The starting design is a nanobody modeled against a DNA-binding PadR family transcriptional regulator from Mumia, where it sits across a mostly helical surface. All structures and outcomes here are computed, so read every effect on binding as a prediction, not a measurement.

Target sequence: MRTTEFDTPFGPRSGPKTRRRDHRGHGRGRGRGPGGPGFGPGGAPFGGPEFGAPGFGGRRRGGPRARRGDVLLAVLSVLGDEPTNGYGVIGAVAERTDGRWRPSPGSIYPVLRRLEEGDLVMSDEDGTFSLTESGRAFLADRADDVAKVWASTEPSSQAAEDLHSGIRKLARAARQVAEDGTDDQRARAAEALDEARKTLYGILAE

Starting nanobody: QVQLVESGGGLVQAGGSLRLSCAASGSIDSDATMGWYRQAPGKQRELVAAIIFGMFINYADSVKGRFTLSRDNAKNTVYLQMNSLKPEDTAVYYCNVPSGGKYWGQGTQVTVSS

The predicted pose of the binder on its target:
């Protein structure tokens, strides 16, 4: 074999390559989970890049491939409704699941790149992604699997639904304080969040 | 450095079968897209089949139901089983790994006679 040269039938590169960090709220909780707690850039407001992701309540080995498969199907489903950029995909997944699942840019952009490499998705110069004809057929053939992905994000009970809803509302309020509050207000909000965290751990110890 | 080794091409009568294989050497992510492309005389190179994340396979419409792509992750090898071959399948078939620097094999000729 003599293939030593880089050459590609695809365009040089698709979509945005980097996520931005929010410069507000620097410091606290910096060592926690991907994307940091509270004010974290990279999507998830509470430090988990894929909070509420399919398989979150899984009891057995799912492996990274199984979760990537669910992300892949979710991305195709979103783009089947409307072309959008990578952040638009993240927002659509979050909206469709009432915030129960907000994937990170770090999980979404690799999936978009792979889908483009496999000719299921295409992009334009502005970073807008859309399904190819193959992508639409692929998605249609897997309608049941897509339905299972979305269903797996539903809470298992009213209490679980209430908990997930509370997390989303708290994150929204915290973000608003971070963006619009004074530094004194931000400090008081951080303290309130820390107390809430302690309370939640106390509930699990009962 | 990734190198690709293709095999399995040849001459076959219409309705016949061939199995192509592509072994990749070097460091390739287990979830890297790998696949087969083909180029017929006077035409642009087109996707035949690609495996995505090692689990999902996209086939060109013209080969669905006749071609089957599989991957052996332990060997970093993809296989293309081509059944019910047609003269229109005549082309040079290339293995490709788009994400890892877009490595191409040298290609293998598949010729389907009437």
């Amino acid at each position: 074999m003599r293939t030593t040269e880089f050459d590609t039938p695809f365009g040089p590169r698709s979509g945005p390559k980097t996520r931005r960090r929010d410069h507000r709220g620097h410091g606290r909780g910096r060592g926690r989970g991907p994307g940091g707690p509270g004010f974290g850039p990279g999507g998830a407001p509470f430090g988990g890049p894929e909070f509420g992701a399919p398989g979150f309540g899984g009891r057995r080995r799912g492996g990274p491939r199984a979760r990537r498969g669910d992300v892949l199907l979710a991305v195709l489903s979103v783009l089947g409704d409307e072309p959008t950029n990578g952040y638009g995909v993240i927002g659509a997944v979050a909206e469709r699941t009432d915030g129960r699942w907000r994937p990170s840019p770090g999980s979404i952009y690799p999936v978009l790149r792979r889908l483009e490499e496999g000719d299921l998705v295409m992009s334009d110069e502005d970073g807008t992604f859309s399904l190819t004809e193959s992508g639409r057929a692929f998605l249609a053939d897997r309608a049941d699997d897509v339905a299972k992905v979305w269903a797996s994000t539903e809470p298992s009970s009213q209490a679980a639904e209430d908990l997930h809803s509370g997390i989303r509302k708290l994150a929204r309020a915290a973000r608003q304080v971070a963006e619009d509050g004074t530094d004194d207000q931000r400090a008081r909000a951080a303290e309130a969040l820390d107390e809430a965290r302690k309370t939640l751990y106390g509930i699990l110890a009962e | 450095q990734v190198q690709l080794v293709e095999s399995g091409g040849g001459l076959v009568q219409a309705g016949g079968s061939l199995r192509l294989s592509c072994a990749a050497s070097g460091s390739i992510d287990s979830d890297a897209t790998m696949g087969w492309y083909r180029q017929a005389p006077g035409k642009q190179r087109e996707l035949v089949a690609a495996i995505i994340f090692g689990m999902f396979i996209n086939y060109a419409d013209s080969v669905k139901g006749r071609f089957t792509l599989s991957r052996d992750n332990a060997k970093n090898t993809v296989y293309l089983q081509m059944n019910s071959l047609k003269p229109e399948d005549t082309a040079v078939y290339y293995c490709n790994v788009p994400s890892g620097g877009k490595y191409w094999g040298q290609g293998t000729q598949v010729t389907v006679s009437s």

Numbering is sequential along each chain, not an antibody scheme. From CDR2, Ile52, Phe53 and Phe56 cover a patch that includes the target's Leu72, Leu120 and Phe138, while Asn58 hydrogen-bonds to the backbone of target Gly118. In CDR1, Asp31 forms salt bridges with target Arg68 and Arg114, and Thr33 hydrogen-bonds to target Glu117, which also touches Pro98 of CDR3. This design is the current lead.

## Trial 1: positions 31 and 52

Asp31→Glu + Ile52→His is predicted to be harmful. The longer acid keeps its salt bridge to target Arg68 but loses Arg114. Histidine also leaves Arg114, reaching target Phe138, and the shifted pose separates binder Thr33 from target Glu117. A short acid and a nonpolar branch may simply fit better.

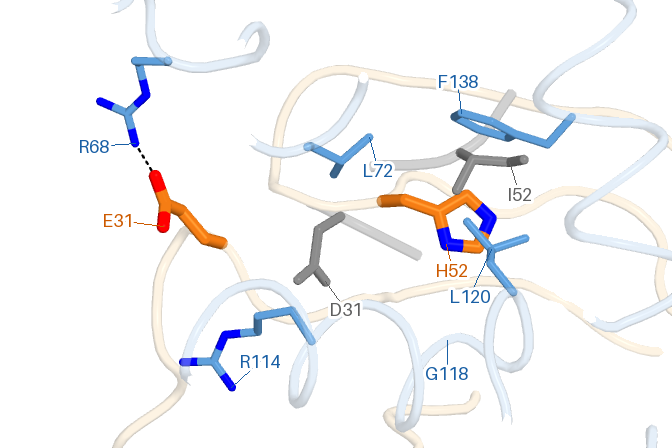
Asp31→Glu + Ile52→His near target Arg68, Arg114 and Leu120, with old side chains gray, new ones orange and target residues blue. Only one of the repeated predictions is pictured each time, with dashes for its possible hydrogen bonds; the discussion ignores those that don't recur across predictions.

## Trial 2: positions 55, 98 and 102

With Met55→Tyr + Pro98→Ile + Lys102→Leu, predicted affinity decreases sharply. In the current lead, Met55 of CDR2 rests on target Arg65 and Pro98 on target Glu117, while Lys102 of CDR3 has no consistent partner. The variant cannot be placed reliably, so its contacts offer no explanation.

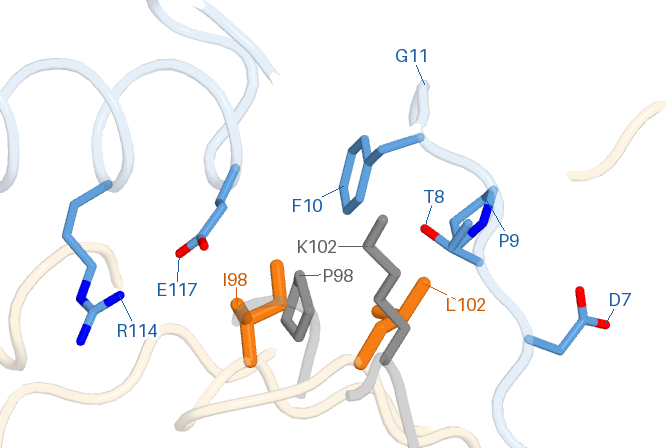
Pro98→Ile + Lys102→Leu, overlaid on the current lead's pose near target Phe10, Arg114 and Glu117.

## Trial 3: positions 31 and 55

Asp31→Trp + Met55→Trp is predicted to destabilize the complex severely, and no dependable pose emerges. Tryptophan cannot replace the salt bridges from Asp31 to target Arg68 and Arg114. That loss is a plausible cause, as is the added bulk beside target Arg65.

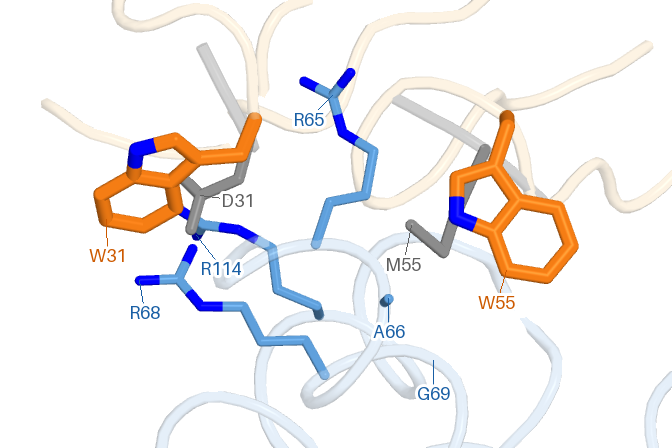
Asp31→Trp + Met55→Trp, overlaid on the current lead's pose near target Arg65, Arg68 and Arg114.

## Trial 4: positions 55 and 56

For Met55→Gln + Phe56→Leu, predicted affinity is lower. The pose shifts, and glutamine gains a hydrogen bond to the backbone of target Gly69. Where Phe56 spans the target's helical Gly69, Leu72, Leu73, Phe138 and Arg142, leucine reaches only Leu72 and Phe138. The lost coverage probably outweighs the polar gain.

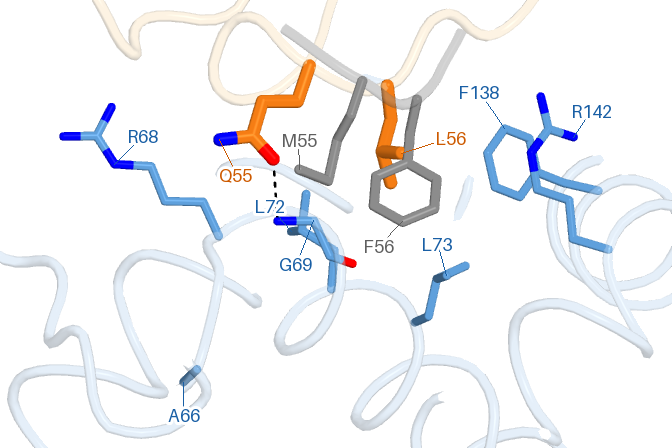
Met55→Gln + Phe56→Leu beside target Gly69, Leu72, Leu73 and Phe138.

## Trial 5: positions 54 and 56

Gly54→Pro + Phe56→Ser is predicted to be strongly deleterious, and the binding pose becomes uncertain. Small, polar serine cannot cover the hydrophobic surface under Phe56. Proline may also distort CDR2 by replacing a flexible glycine that only grazes target Arg65.

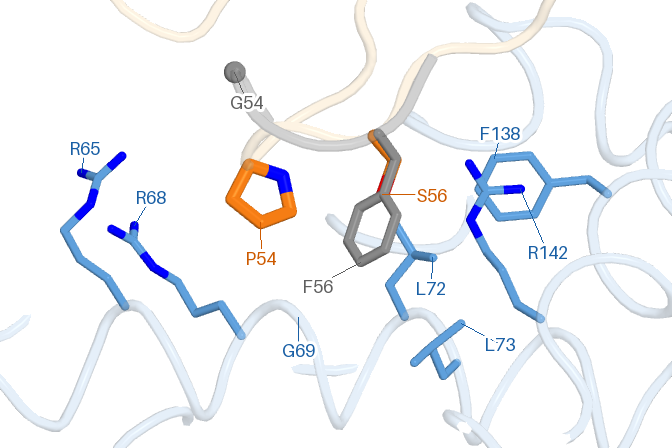
Gly54→Pro + Phe56→Ser with target Arg65, Leu72, Leu73 and Phe138.

## Trial 6: positions 29 and 32

After Asp29→Arg + Ala32→Val in CDR1, predicted affinity decreases. Valine, like alanine, hardly meets target Arg114, but the new arginine brings a positive charge close to it. The pose moves and binder Asp31 loses its salt bridge to Arg114, which suggests that repulsion disturbs the site.

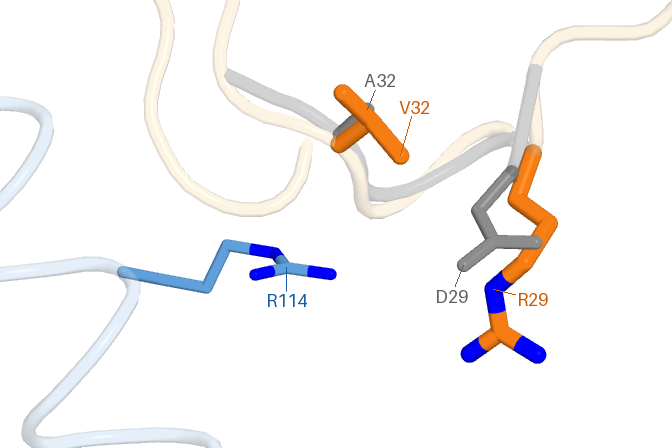
Asp29→Arg + Ala32→Val near target Arg114, with the old binder laid onto the new pose.

## Trial 7: positions 98 and 99

Pro98→Leu + Ser99→Val is predicted to be very harmful. In CDR3, Pro98 lies against target Glu117, and Ser99 brushes target Arg114 and Glu117. Larger nonpolar groups may suit this charged spot poorly, though the variant gives no trustworthy pose to check.

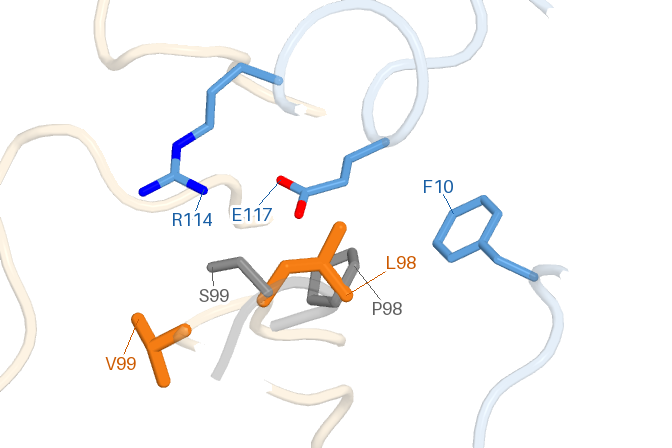
Pro98→Leu + Ser99→Val, overlaid on the current lead's pose near target Phe10, Arg114 and Glu117.

## Trial 8: positions 32, 52 and 55

With Ala32→Lys + Ile52→Asp + Met55→Asp, predicted affinity is far lower and the placement is unresolved. Ile52 normally nestles against target Arg114, Gly118 and Leu120, where an aspartate would probably pay heavily for shedding water. Lysine near Arg114 could add repulsion.

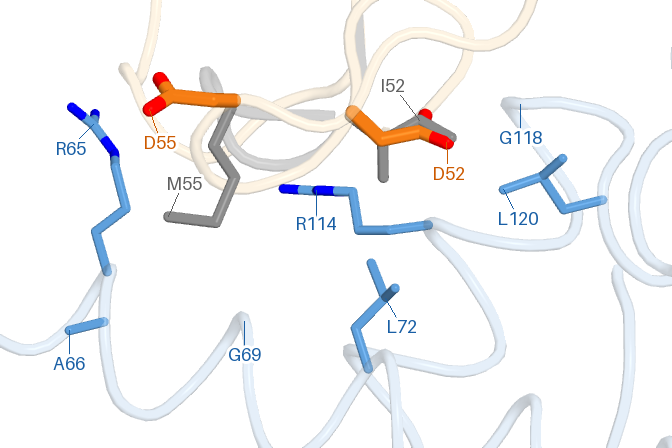
Ile52→Asp + Met55→Asp, overlaid on the current lead's pose near target Arg65, Arg114 and Leu120.

## Trial 9: positions 53 and 99

Phe53→Leu + Ser99→Gln is predicted to be beneficial, and the variant becomes the current lead. Leucine gives up target Val111 but still touches Arg68, Leu72 and Arg114, while Gln99 stays as peripheral as the serine. The pose shifts, adding salt bridges from binder Asp29 to target Arg114 and from binder Lys64 to target Asp141. The smaller leucine may allow this reseating, but neither change is tested alone.

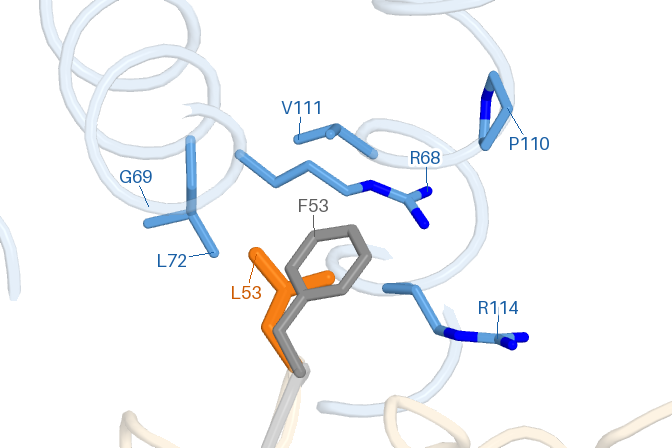
Phe53→Leu among target Arg68, Leu72, Val111 and Arg114.

## Trial 10: positions 29, 33 and 99

Asp29→Tyr + Thr33→Trp + Gln99→Arg is predicted to destabilize the complex greatly. The changes remove the acid paired with target Arg114 and the small side chain bonded to target Glu117. Crowding by tryptophan, or repulsion between the new arginine and Arg114, is possible, but no reliable pose separates these explanations.

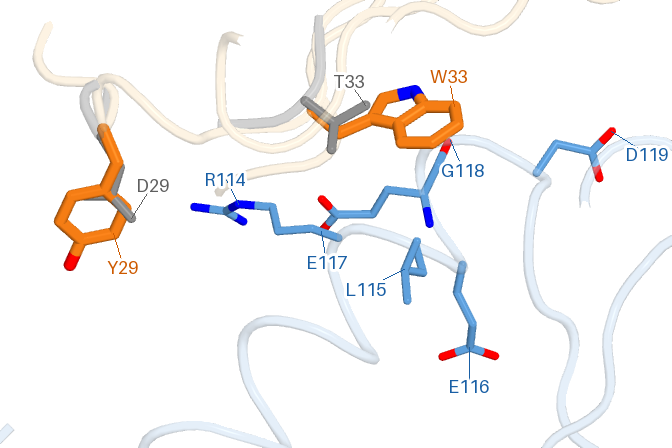
Asp29→Tyr + Thr33→Trp, overlaid on the current lead's pose near target Arg114, Glu117 and Gly118.

## Trial 11: positions 54, 58 and 98

For Gly54→Tyr + Asn58→Met + Pro98→Phe, predicted affinity decreases steeply, with no convincing pose. Methionine cannot reproduce the hydrogen bond from Asn58 to target Gly118. The rings may also be too large to replace Gly54, whose backbone now bonds to target Arg65, and Pro98, beside target Glu117.

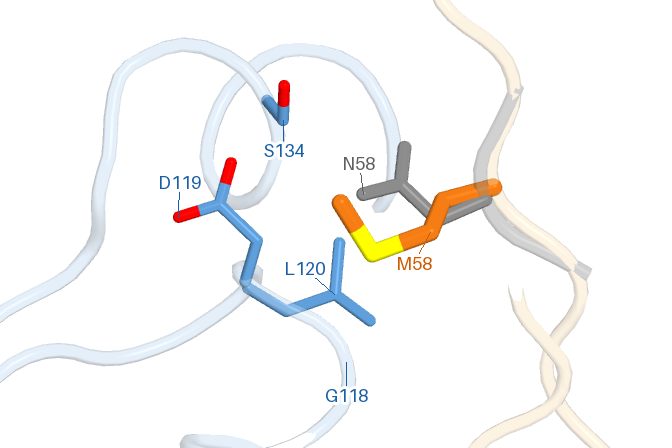
Asn58→Met, overlaid on the current lead's pose near target Gly118, Asp119 and Leu120.

## Trial 12: positions 32 and 53

Ala32→Ser + Leu53→Tyr is predicted to be highly deleterious. Position 32 still only skims target Arg114. Tyrosine keeps leucine's packing partners, regains target Val111 and hydrogen-bonds to target Arg68, though the backbone bond to target Arg65 disappears. These contacts do not explain so large a penalty, a reminder that added contacts need not improve a design.

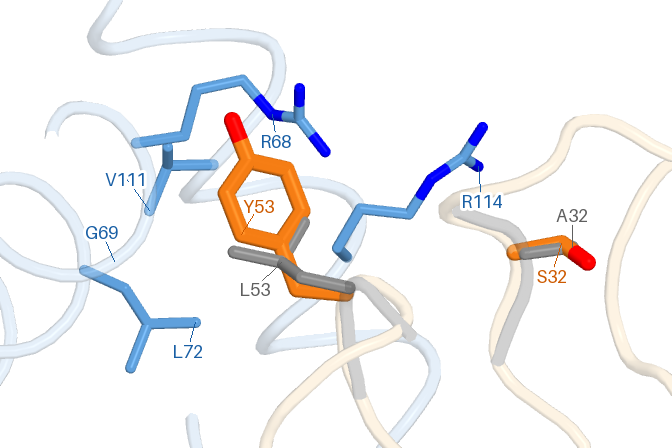
Ala32→Ser + Leu53→Tyr near target Arg68, Leu72, Val111 and Arg114, with the old binder laid onto the new pose.

## Trial 13: positions 33 and 98

With Thr33→Val + Pro98→Ala, predicted affinity increases, and both changes are carried forward. Valine, similar in shape to threonine, loses the hydrogen bond to target Glu117 but sits against both Glu117 and Arg114. Alanine keeps proline's contact with Glu117, and the backbone of binder Gly100 now hydrogen-bonds to that glutamate. Removing proline may free CDR3 to replace the bond that threonine supplied.

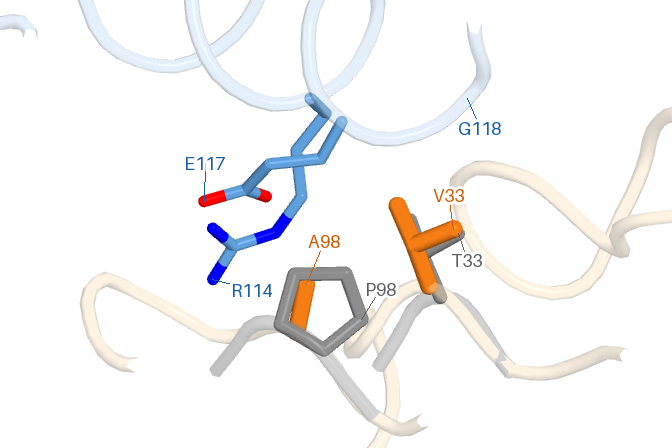
Thr33→Val + Pro98→Ala near target Arg114, Glu117 and Gly118, with the old binder laid onto the new pose.

## Trial 14: positions 30, 58 and 100

Ser30→Gln + Asn58→Leu + Gly100→Ser leaves predicted affinity much lower. Position 30 in CDR1 remains marginal. Leucine touches target Leu120 and Phe138 but loses the bond to Gly118, and Ser100 lacks glycine's bond to target Glu117. Binder Ile52 also parts from target Arg114 and Gly118. New hydrogen bonds elsewhere apparently cannot offset the losses along this helix.

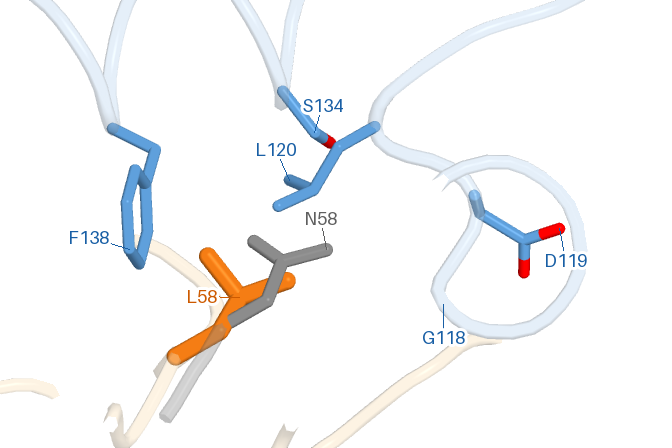
Asn58→Leu beside target Gly118, Leu120 and Phe138.

## Trial 15: positions 29, 55 and 102

Asp29→Trp + Met55→Glu + Lys102→Arg is predicted to stabilize the complex, and this variant becomes the current lead. Tryptophan trades a salt bridge for packing against target Arg114, and aromatic rings often pair well with arginine. Glu55 only brushes target Gly69, where methionine had come to rest. Arg102 hydrogen-bonds to the backbone of target Glu117, which lysine scarcely reached. The pose also shifts, and no single change can take the credit.

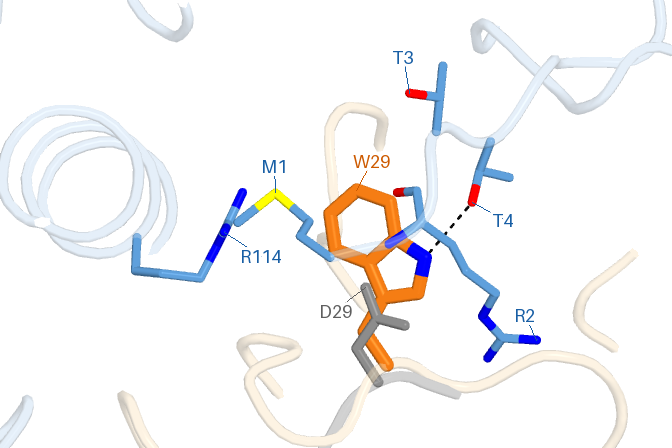
Asp29→Trp with target Arg114 and Met1 to Thr4, with the old binder laid onto the new pose.

## Trial 16: positions 28, 101 and 102

Ile28→Leu + Gly101→Ala + Arg102→Asn is predicted to be roughly neutral, so the current lead stays. Position 28 in CDR1 has no lasting target contact either way. As the pose shifts, positions 101 and 102 in CDR3 both lose touch with target Glu117, suggesting that the Arg102 hydrogen bond is dispensable.

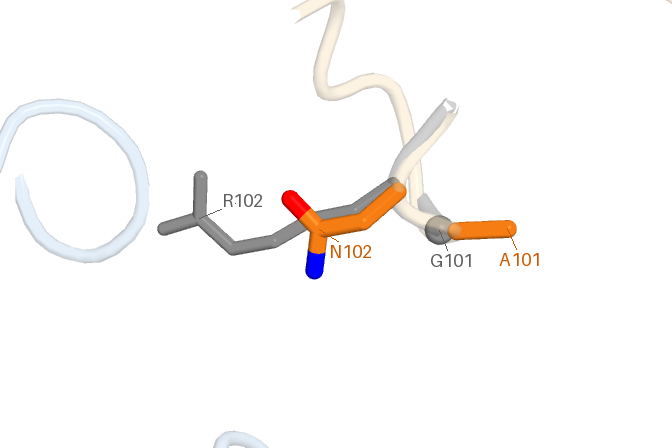
Gly101→Ala + Arg102→Asn, with the old binder laid onto the new pose and no target residue close enough to draw.

## What the predictions favor

The best design is that of trial 15, which carries Asp29→Trp + Thr33→Val + Phe53→Leu + Met55→Glu + Pro98→Ala + Ser99→Gln + Lys102→Arg. Its predicted affinity is far higher than that of the starting design, and its interface is modeled with confidence.

Final nanobody: QVQLVESGGGLVQAGGSLRLSCAASGSIWSDAVMGWYRQAPGKQRELVAAIILGEFINYADSVKGRFTLSRDNAKNTVYLQMNSLKPEDTAVYYCNVAQGGRYWGQGTQVTVSS

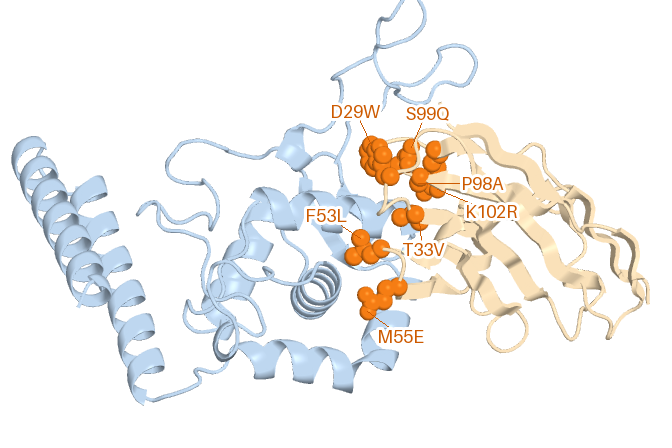
The whole final complex, with the target pale blue, the binder pale orange and side chains that differ from the start as orange spheres.

Because every trial combines changes, preferences at single positions remain inferences. Over the target's Leu72, Leu73, Leu120 and Phe138, the predictions favor a nonpolar CDR2: branched Ile52, medium-sized Leu53 and the broad ring of Phe56. Alongside them, they favor flexible Gly54 and polar Asn58, which bonds to the backbone of target Gly118.

Around target Arg68 and Arg114, they favor the short acid Asp31, with Trp29 and compact Val33 resting against Arg114. Target Glu117 appears best served by small CDR3 residues, with Ala98 beside it and Gly100 offering a backbone hydrogen bond. Binder positions 28, 101 and 102 look more tolerant.

The changes to avoid, on these predictions, are positive charge at binder positions 29 or 32, bulky side chains at 31, 33, 54 or 98, and tyrosine at 53. So are polar replacements at 52, smaller side chains at 56 and nonpolar ones at 58.